Mutational analysis of a minibinder against a DUF1931 family protein

A tyrosine on one helix of the target, flanked by acidic residues and lying near a proline-rich loop, is the most distinctive residue of the binding site. The target is a DUF1931 family protein from Actinacidiphila oryziradicis, and the binder is a helical minibinder of 93 residues. All structures and binding effects here are computed, and none is measured.

Target sequence: MPVMAVSRFERFFRVAAELDVDKSDLKRYNDFISEKLYDLLLIAEATAKANGRDVLAPWDLPISKGLQESIHRFRDIDQEVELAPILQQLATYPPMDRAPSEETEARFPEIVGGLSLALAHAFKIIDPGVKNPQTKHWERAIAIFDLLL

Starting binder sequence: NSSSLSYEERVRMFYRANVRGLMELIEMGASEEELRIAKRVYRRVYERHRFNPSDALYDDLFRELLRAGIDEEYARAYVEAAREAAEEIRREQ

Co-folded model of the target and the binder:
Amino acid sequence: MPVMAVSRFERFFRVAAELDVDKSDLKRYNDFISEKLYDLLLIAEATAKANGRDVLAPWDLPISKGLQESIHRFRDIDQEVELAPILQQLATYPPMDRAPSEETEARFPEIVGGLSLALAHAFKIIDPGVKNPQTKHWERAIAIFDLLL
Amino acid sequence: NSSSLSYEERVRMFYRANVRGLMELIEMGASEEELRIAKRVYRRVYERHRFNPSDALYDDLFRELLRAGIDEEYARAYVEAAREAAEEIRREQ
């Protein structure tokens, strides 16, 4: 079903932070989530390698306390928004020497959801009055995440 | 411009491009099974070509998607979206 991916994306940002993020932002959003998940996977692979494992376990992912809190809040919001099923369909990873375990891969939707929530709040921190994030807001938010993740 | 990119840089670029392609399939109404197939096929094909963009890679991707049971309309849309995304991302870098 082509059903409502864009509308769930839009509703998520409205509920999370009173933002009017729409279809034209989807490319930047997809780039953000894919880049950040890839970065977490690279670190997880290094951790698994250092510990002699051939598979990425959930604890190999470097989930900070702030990201954990964002994941919890995402779950609460998502009971209503139902973005997680779309994130499940979108989730993937490139070929890697150490593939994520089934348990690890199952966490990708909520990790991306937590990143999405953190992004939404970052826009409001950067510009408390913003409703429709502009290129400058996206660039500043992404630059901040590149410093920490 | 792929000749100026390391292997890791190519893998990262194509991972981004394929996420954009998956979103296209989701918006077209592809089933969960079709999306799972696309994810498996893309990983296999891109690795086979060492993530070097070429007409041969995209032709191979199209054929492999059809062989795996993806409807021709979806396979064509996926390949075109992924190719366009990769070209756009490369220009940005």

The binder's first helix lies against that tyrosine, target Y38, and forms salt bridges with target D31, E35 and D39. Its first two helices also meet the target stretch from Q89 to P95. Each candidate is compared with the reference, the best design up to that point, initially the starting binder. Mutations always refer to the binder.

Due to Y15M, the predicted interaction is reinforced. In the first helix, binder Y15 packs against target S34, Y38, T92, Y93 and P94 and hydrogen bonds to the T92 backbone. Methionine keeps only the packing on T92 through P94, while new hydrogen bonds link binder N18 to target T92 and binder E27 to the target V6 backbone. A flexible side chain may let the helix settle more comfortably. This candidate becomes the reference.

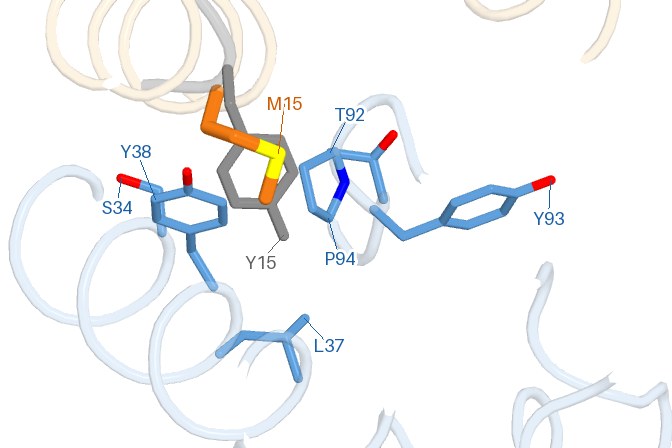
Y15M near target S34, L37, Y38 and T92 through P94, with the old side chain gray, the new one orange and target residues blue. Only one of the repeated predictions is pictured each time, with dashes for its possible hydrogen bonds; the text counts only contacts that most of the models share.

Benchmarked against the reference, R16L ranks far lower for predicted binding. Binder R16, in the first helix, forms salt bridges with target D31 and E35, whereas leucine merely rests on D31. The newly gained hydrogen bonds of binder N18 and E27 also disappear. A hydrophobic group probably cannot replace a positive charge on this acidic patch, and R16 stays.

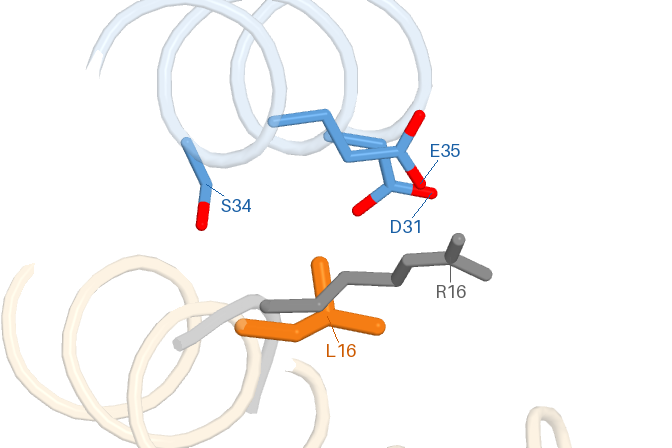
R16L beside target D31, S34 and E35.

Predicted binding after L22F is much weaker. Both side chains pack on target L90 from the first helix, and binder R43 even gains a hydrogen bond to target T92. The contacts do not explain the loss, though the ring may be too bulky here. The mutation is dropped.

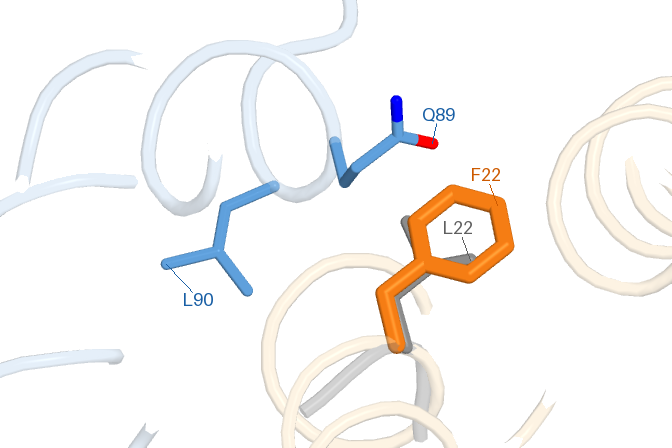
L22F beside target Q89 and L90.

The L35Y variant is predicted to bind much less tightly than the reference. Binder L35, in the second helix, packs on target Q89. With tyrosine, the complex cannot be modelled reliably, so its contacts are unknown and crowding is only a possible cause. Leucine is retained.

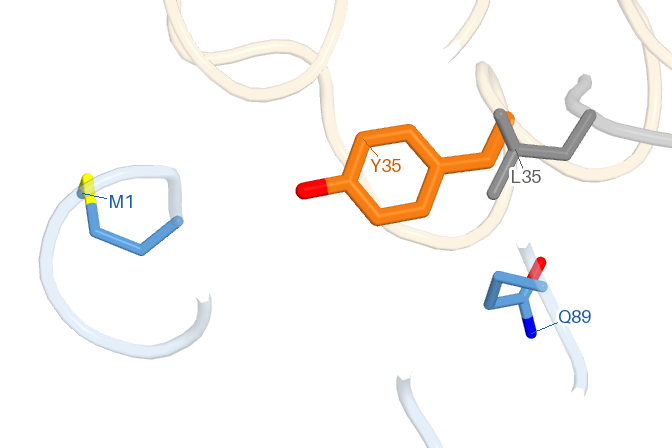
L35Y with target M1 and Q89.

Here A30S lowers predicted binding. This loop position makes no lasting contact with the target as either alanine or serine, and the only contact change is that binder K39 packs on target Q89. The cause is unclear and may lie within the binder. The reference is unchanged.

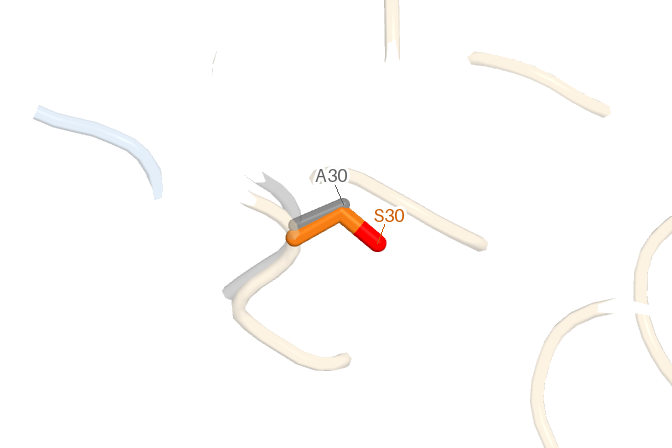
A30S, with no target residue close enough to be drawn.

Consider L35Q, which is expected to worsen binding greatly. Glutamine still packs on target Q89, but binder I26 loses target L90, and the hydrogen bonds of binder N18 and E27 are lost. New contacts from binder Y7, K39 and R43 apparently do not compensate. Together with L35Y, this suggests that the position suits a nonpolar side chain of moderate size, and L35 stays.

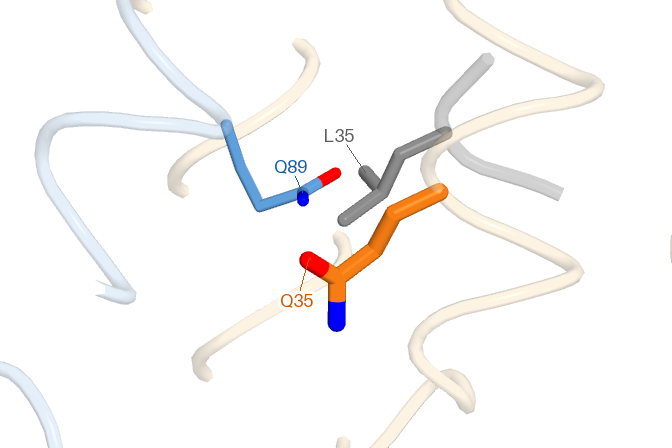
L35Q beside target Q89.

Due to V11R, the modelled interaction is strengthened. Binder V11, in the first helix, packs on target Y38, P94 and P95. Arginine keeps the P94 contact and hydrogen bonds to both Y38 and the P95 backbone, while binder E8 gains a hydrogen bond to Y38 and binder F14 packs on P94. A long side chain with a polar tip seems well suited to bridging the target's helix and loop. The mutation joins Y15M in the reference.

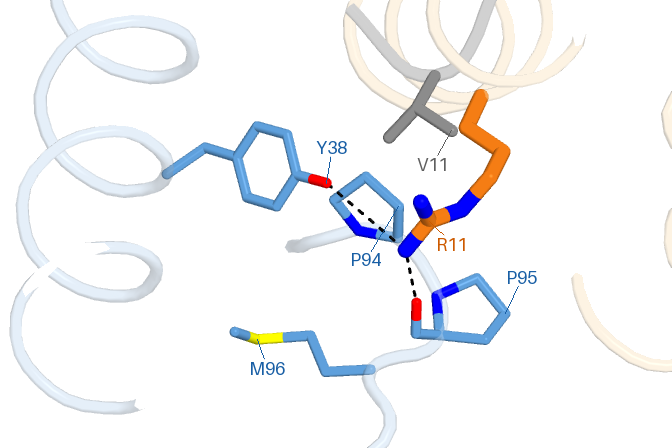
V11R among target Y38, P94, P95 and M96.

Against this reference, E8D ranks lower for predicted binding. Binder E8, early in the first helix, packs on target Y38 and hydrogen bonds to it. Aspartate only grazes that residue, and binder R11 loses its own hydrogen bond to Y38. The shorter side chain probably lacks the reach in this pose, so E8 is kept.

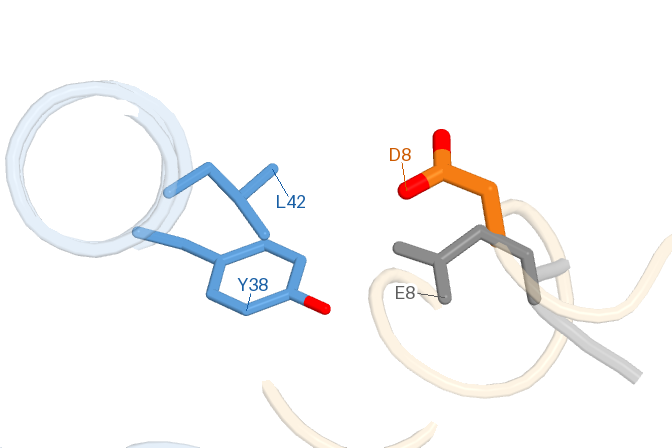
E8D near target Y38 and L42.

Computed binding after K39E is far weaker. From the second helix, binder K39 hydrogen bonds to the backbone of target Q89 and packs on T92. Glutamate makes only glancing contact with T92, and binder R43 loses its packing on target P95. Lysine can donate a hydrogen bond to a backbone carbonyl and a carboxylate cannot, which likely contributes to the loss. K39 remains.

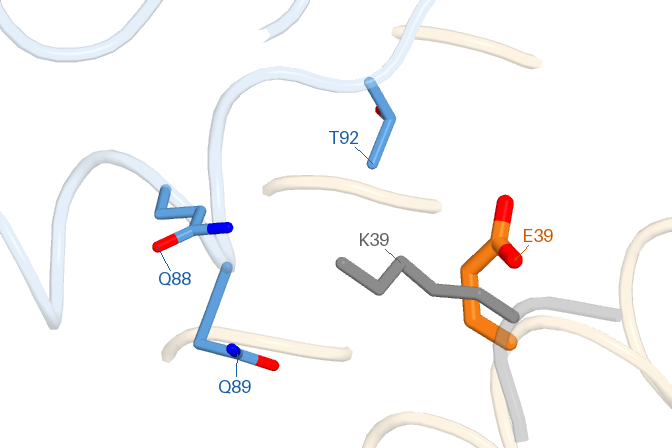
K39E near target Q88, Q89 and T92.

The R43M variant is expected to bind less tightly than the reference. Binder R43, also in the second helix, hydrogen bonds to the target Y93 backbone and packs on P95. Methionine preserves the packing alone, suggesting that this loop also favors a hydrogen bond donor. The mutation is not carried forward.

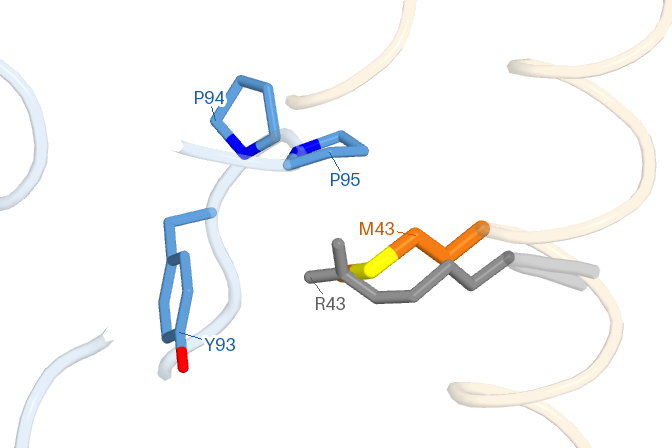
R43M beside target Y93, P94 and P95.

Here N1Q+R11V+M15Y sharply lowers predicted binding. Binder position 1 has no steady target contact in either form, and the other mutations restore starting residues. Y15 regains its hydrogen bond to the target T92 backbone, but V11 cannot make the hydrogen bonds of arginine, and binder E8 and F14 lose target Y38 and P94, respectively. The result agrees with the earlier gains at positions 11 and 15, although it does not separate the mutations. The reference stands.

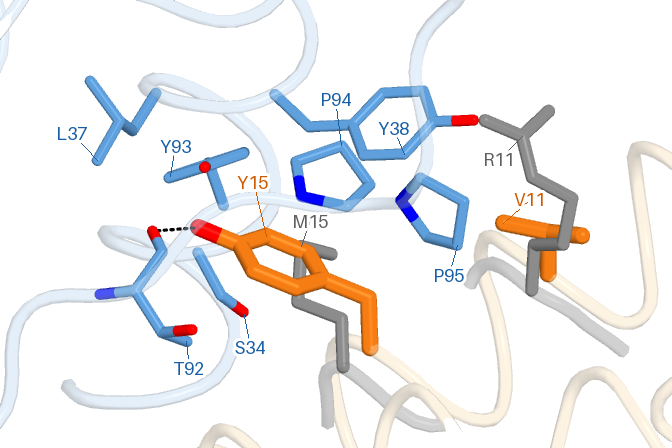
M15Y+R11V among target S34, L37, Y38 and T92 through P95.

Consider R20E, which is predicted to improve binding. Binder R20, in the first helix, forms a salt bridge with target D31 but lies close to the like-charged target K27. Glutamate pairs with K27 instead, plausibly turning a repulsion into an attraction. Further along the helix, binder Y7 gains contacts with target Y38 and P95, while binder E8 and R11 lose their hydrogen bonds to Y38. This candidate becomes the reference.

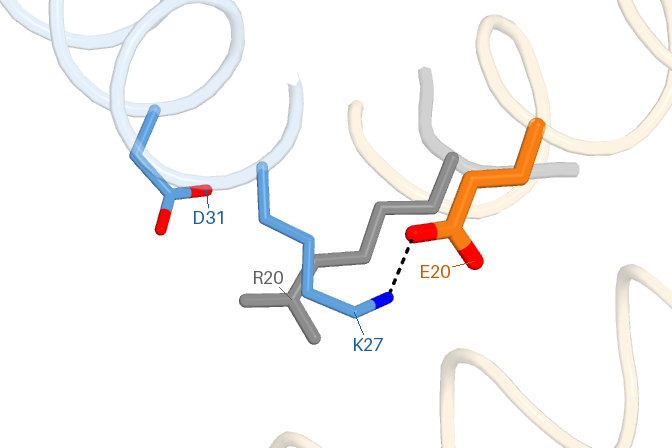
R20E near target K27 and D31.

Due to E20D, the predicted interaction is severely undermined. Aspartate keeps the salt bridge with target K27, so charge alone does not account for the result. Binder Y7 loses its packing on target Y38, although binder E27, F14 and K39 gain contacts. The shorter side chain may pull the helix into a less favorable position, but the contacts do not settle this. E20 stays in the reference.

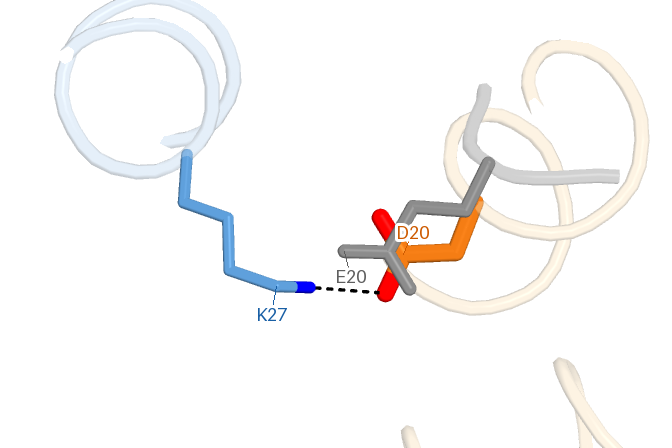
E20D beside target K27.

Compared with the reference, E8L ranks lower for predicted binding. Binder E8 now only brushes target Y38, and leucine makes no steady target contact. So small a change explains little, though an exposed hydrophobic group may be unfavorable here. The mutation is discarded.

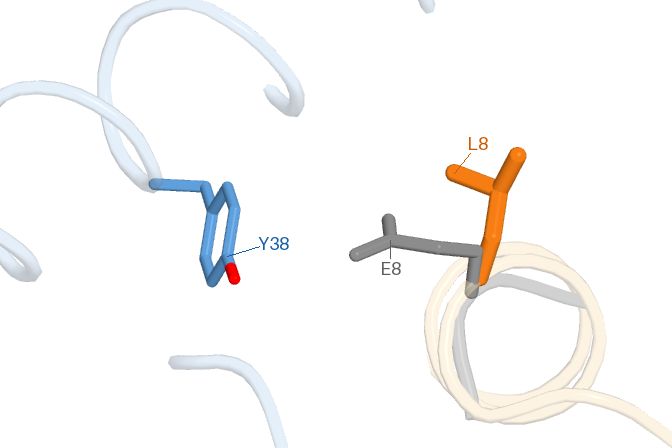
E8L near target Y38.

Predicted binding after Y7K+V19F+E20R is stronger. All three mutations lie in the first helix, and the pose shifts. Binder K7 trades the tyrosine's contacts with target Y38 and P95 for a salt bridge with target D97. Where binder V19 packs only on target N30, F19 packs on N30, I33, S34, L90 and A91 and makes a backbone hydrogen bond to N30. Binder R20 pairs with target D31 in place of the glutamate's bridge to K27.

Elsewhere, binder E8 recovers its hold on target Y38, and binder R11 exchanges target E35 for E45. Binder R16 loses its bridge to target D31, and binder M23 loses target L90. The ring appears to fill a largely hydrophobic hollow, but no mutation can be credited alone. All three enter the reference.

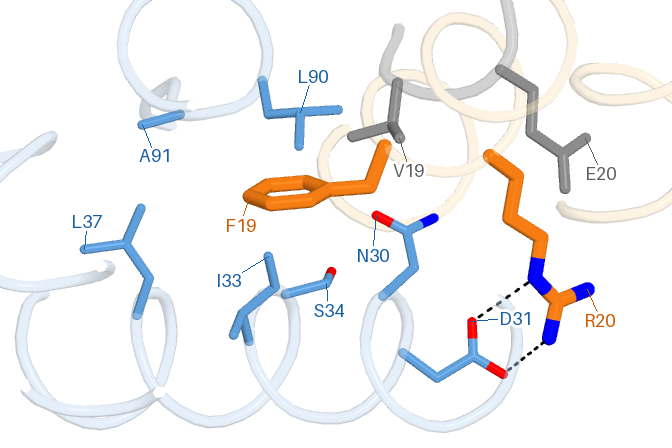
V19F+E20R among target N30, D31, I33, S34, L37, L90 and A91.

The E8D+E32D+F62Y variant is predicted to bind about as tightly as the reference. In this pose, binder D8 keeps the hydrogen bond to target Y38 but not the packing. In the second helix, binder E32 pairs with target R8 and packs on I86, whereas D32 only skims target Q89. Position 62, in the third helix, has no steady target contact either way. Binder I26 also loses target F9 and I86. These losses may be minor or may be offset, and the reference is retained.

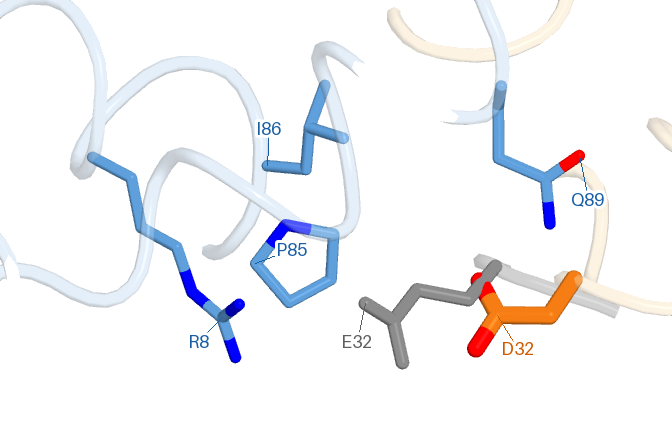
E32D near target R8, P85, I86 and Q89.

The best design overall carries Y7K+V11R+Y15M+V19F, with position 20 back at its starting arginine. Its predicted binding is far stronger than that of the starting binder, and its interface is modelled with confidence.

Final binder sequence: NSSSLSKEERRRMFMRANFRGLMELIEMGASEEELRIAKRVYRRVYERHRFNPSDALYDDLFRELLRAGIDEEYARAYVEAAREAAEEIRREQ

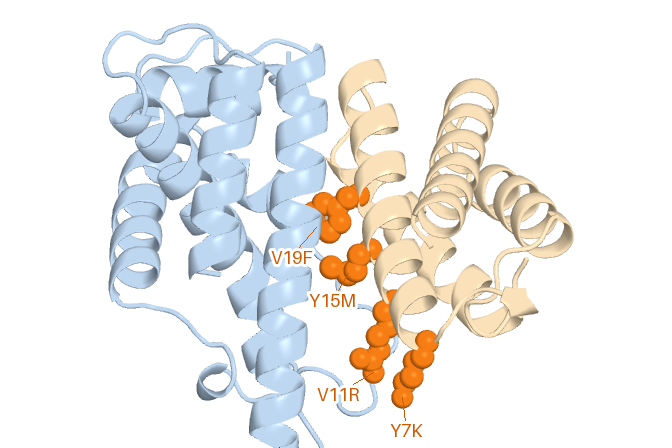
The whole final complex, with the target pale blue, the binder pale orange and the side chains that differ from the start as orange spheres.

For this target, the predictions favor a nonpolar strip on the binder's first helix, bordered by long charged side chains. Methionine at binder position 15 and arginine at 11 span target Y38 and the loop around P94, with glutamate at 8 in support. Binder F19, L22 and I26 surround target L90, and binder K7 reaches target D97, although F19 and K7 are tested only in combination. Position 16 favors a positive charge facing target E35. Position 20 seems to need length, with a charge that depends on context: glutamate toward target K27, or arginine toward D31 in the final pose.

On the second helix, the predictions favor leucine at 35 against target Q89, and long hydrogen bond donors at 39 and 43 for the target backbone from Q88 to Y93. They disfavor aromatic rings at 22 and 35, glutamine at 35, leucine at 8 or 16, glutamate at 39, methionine at 43 and serine at 30. Shortening glutamate to aspartate is also unfavorable as a single mutation at 8 or 20, even where the salt bridge at 20 survives.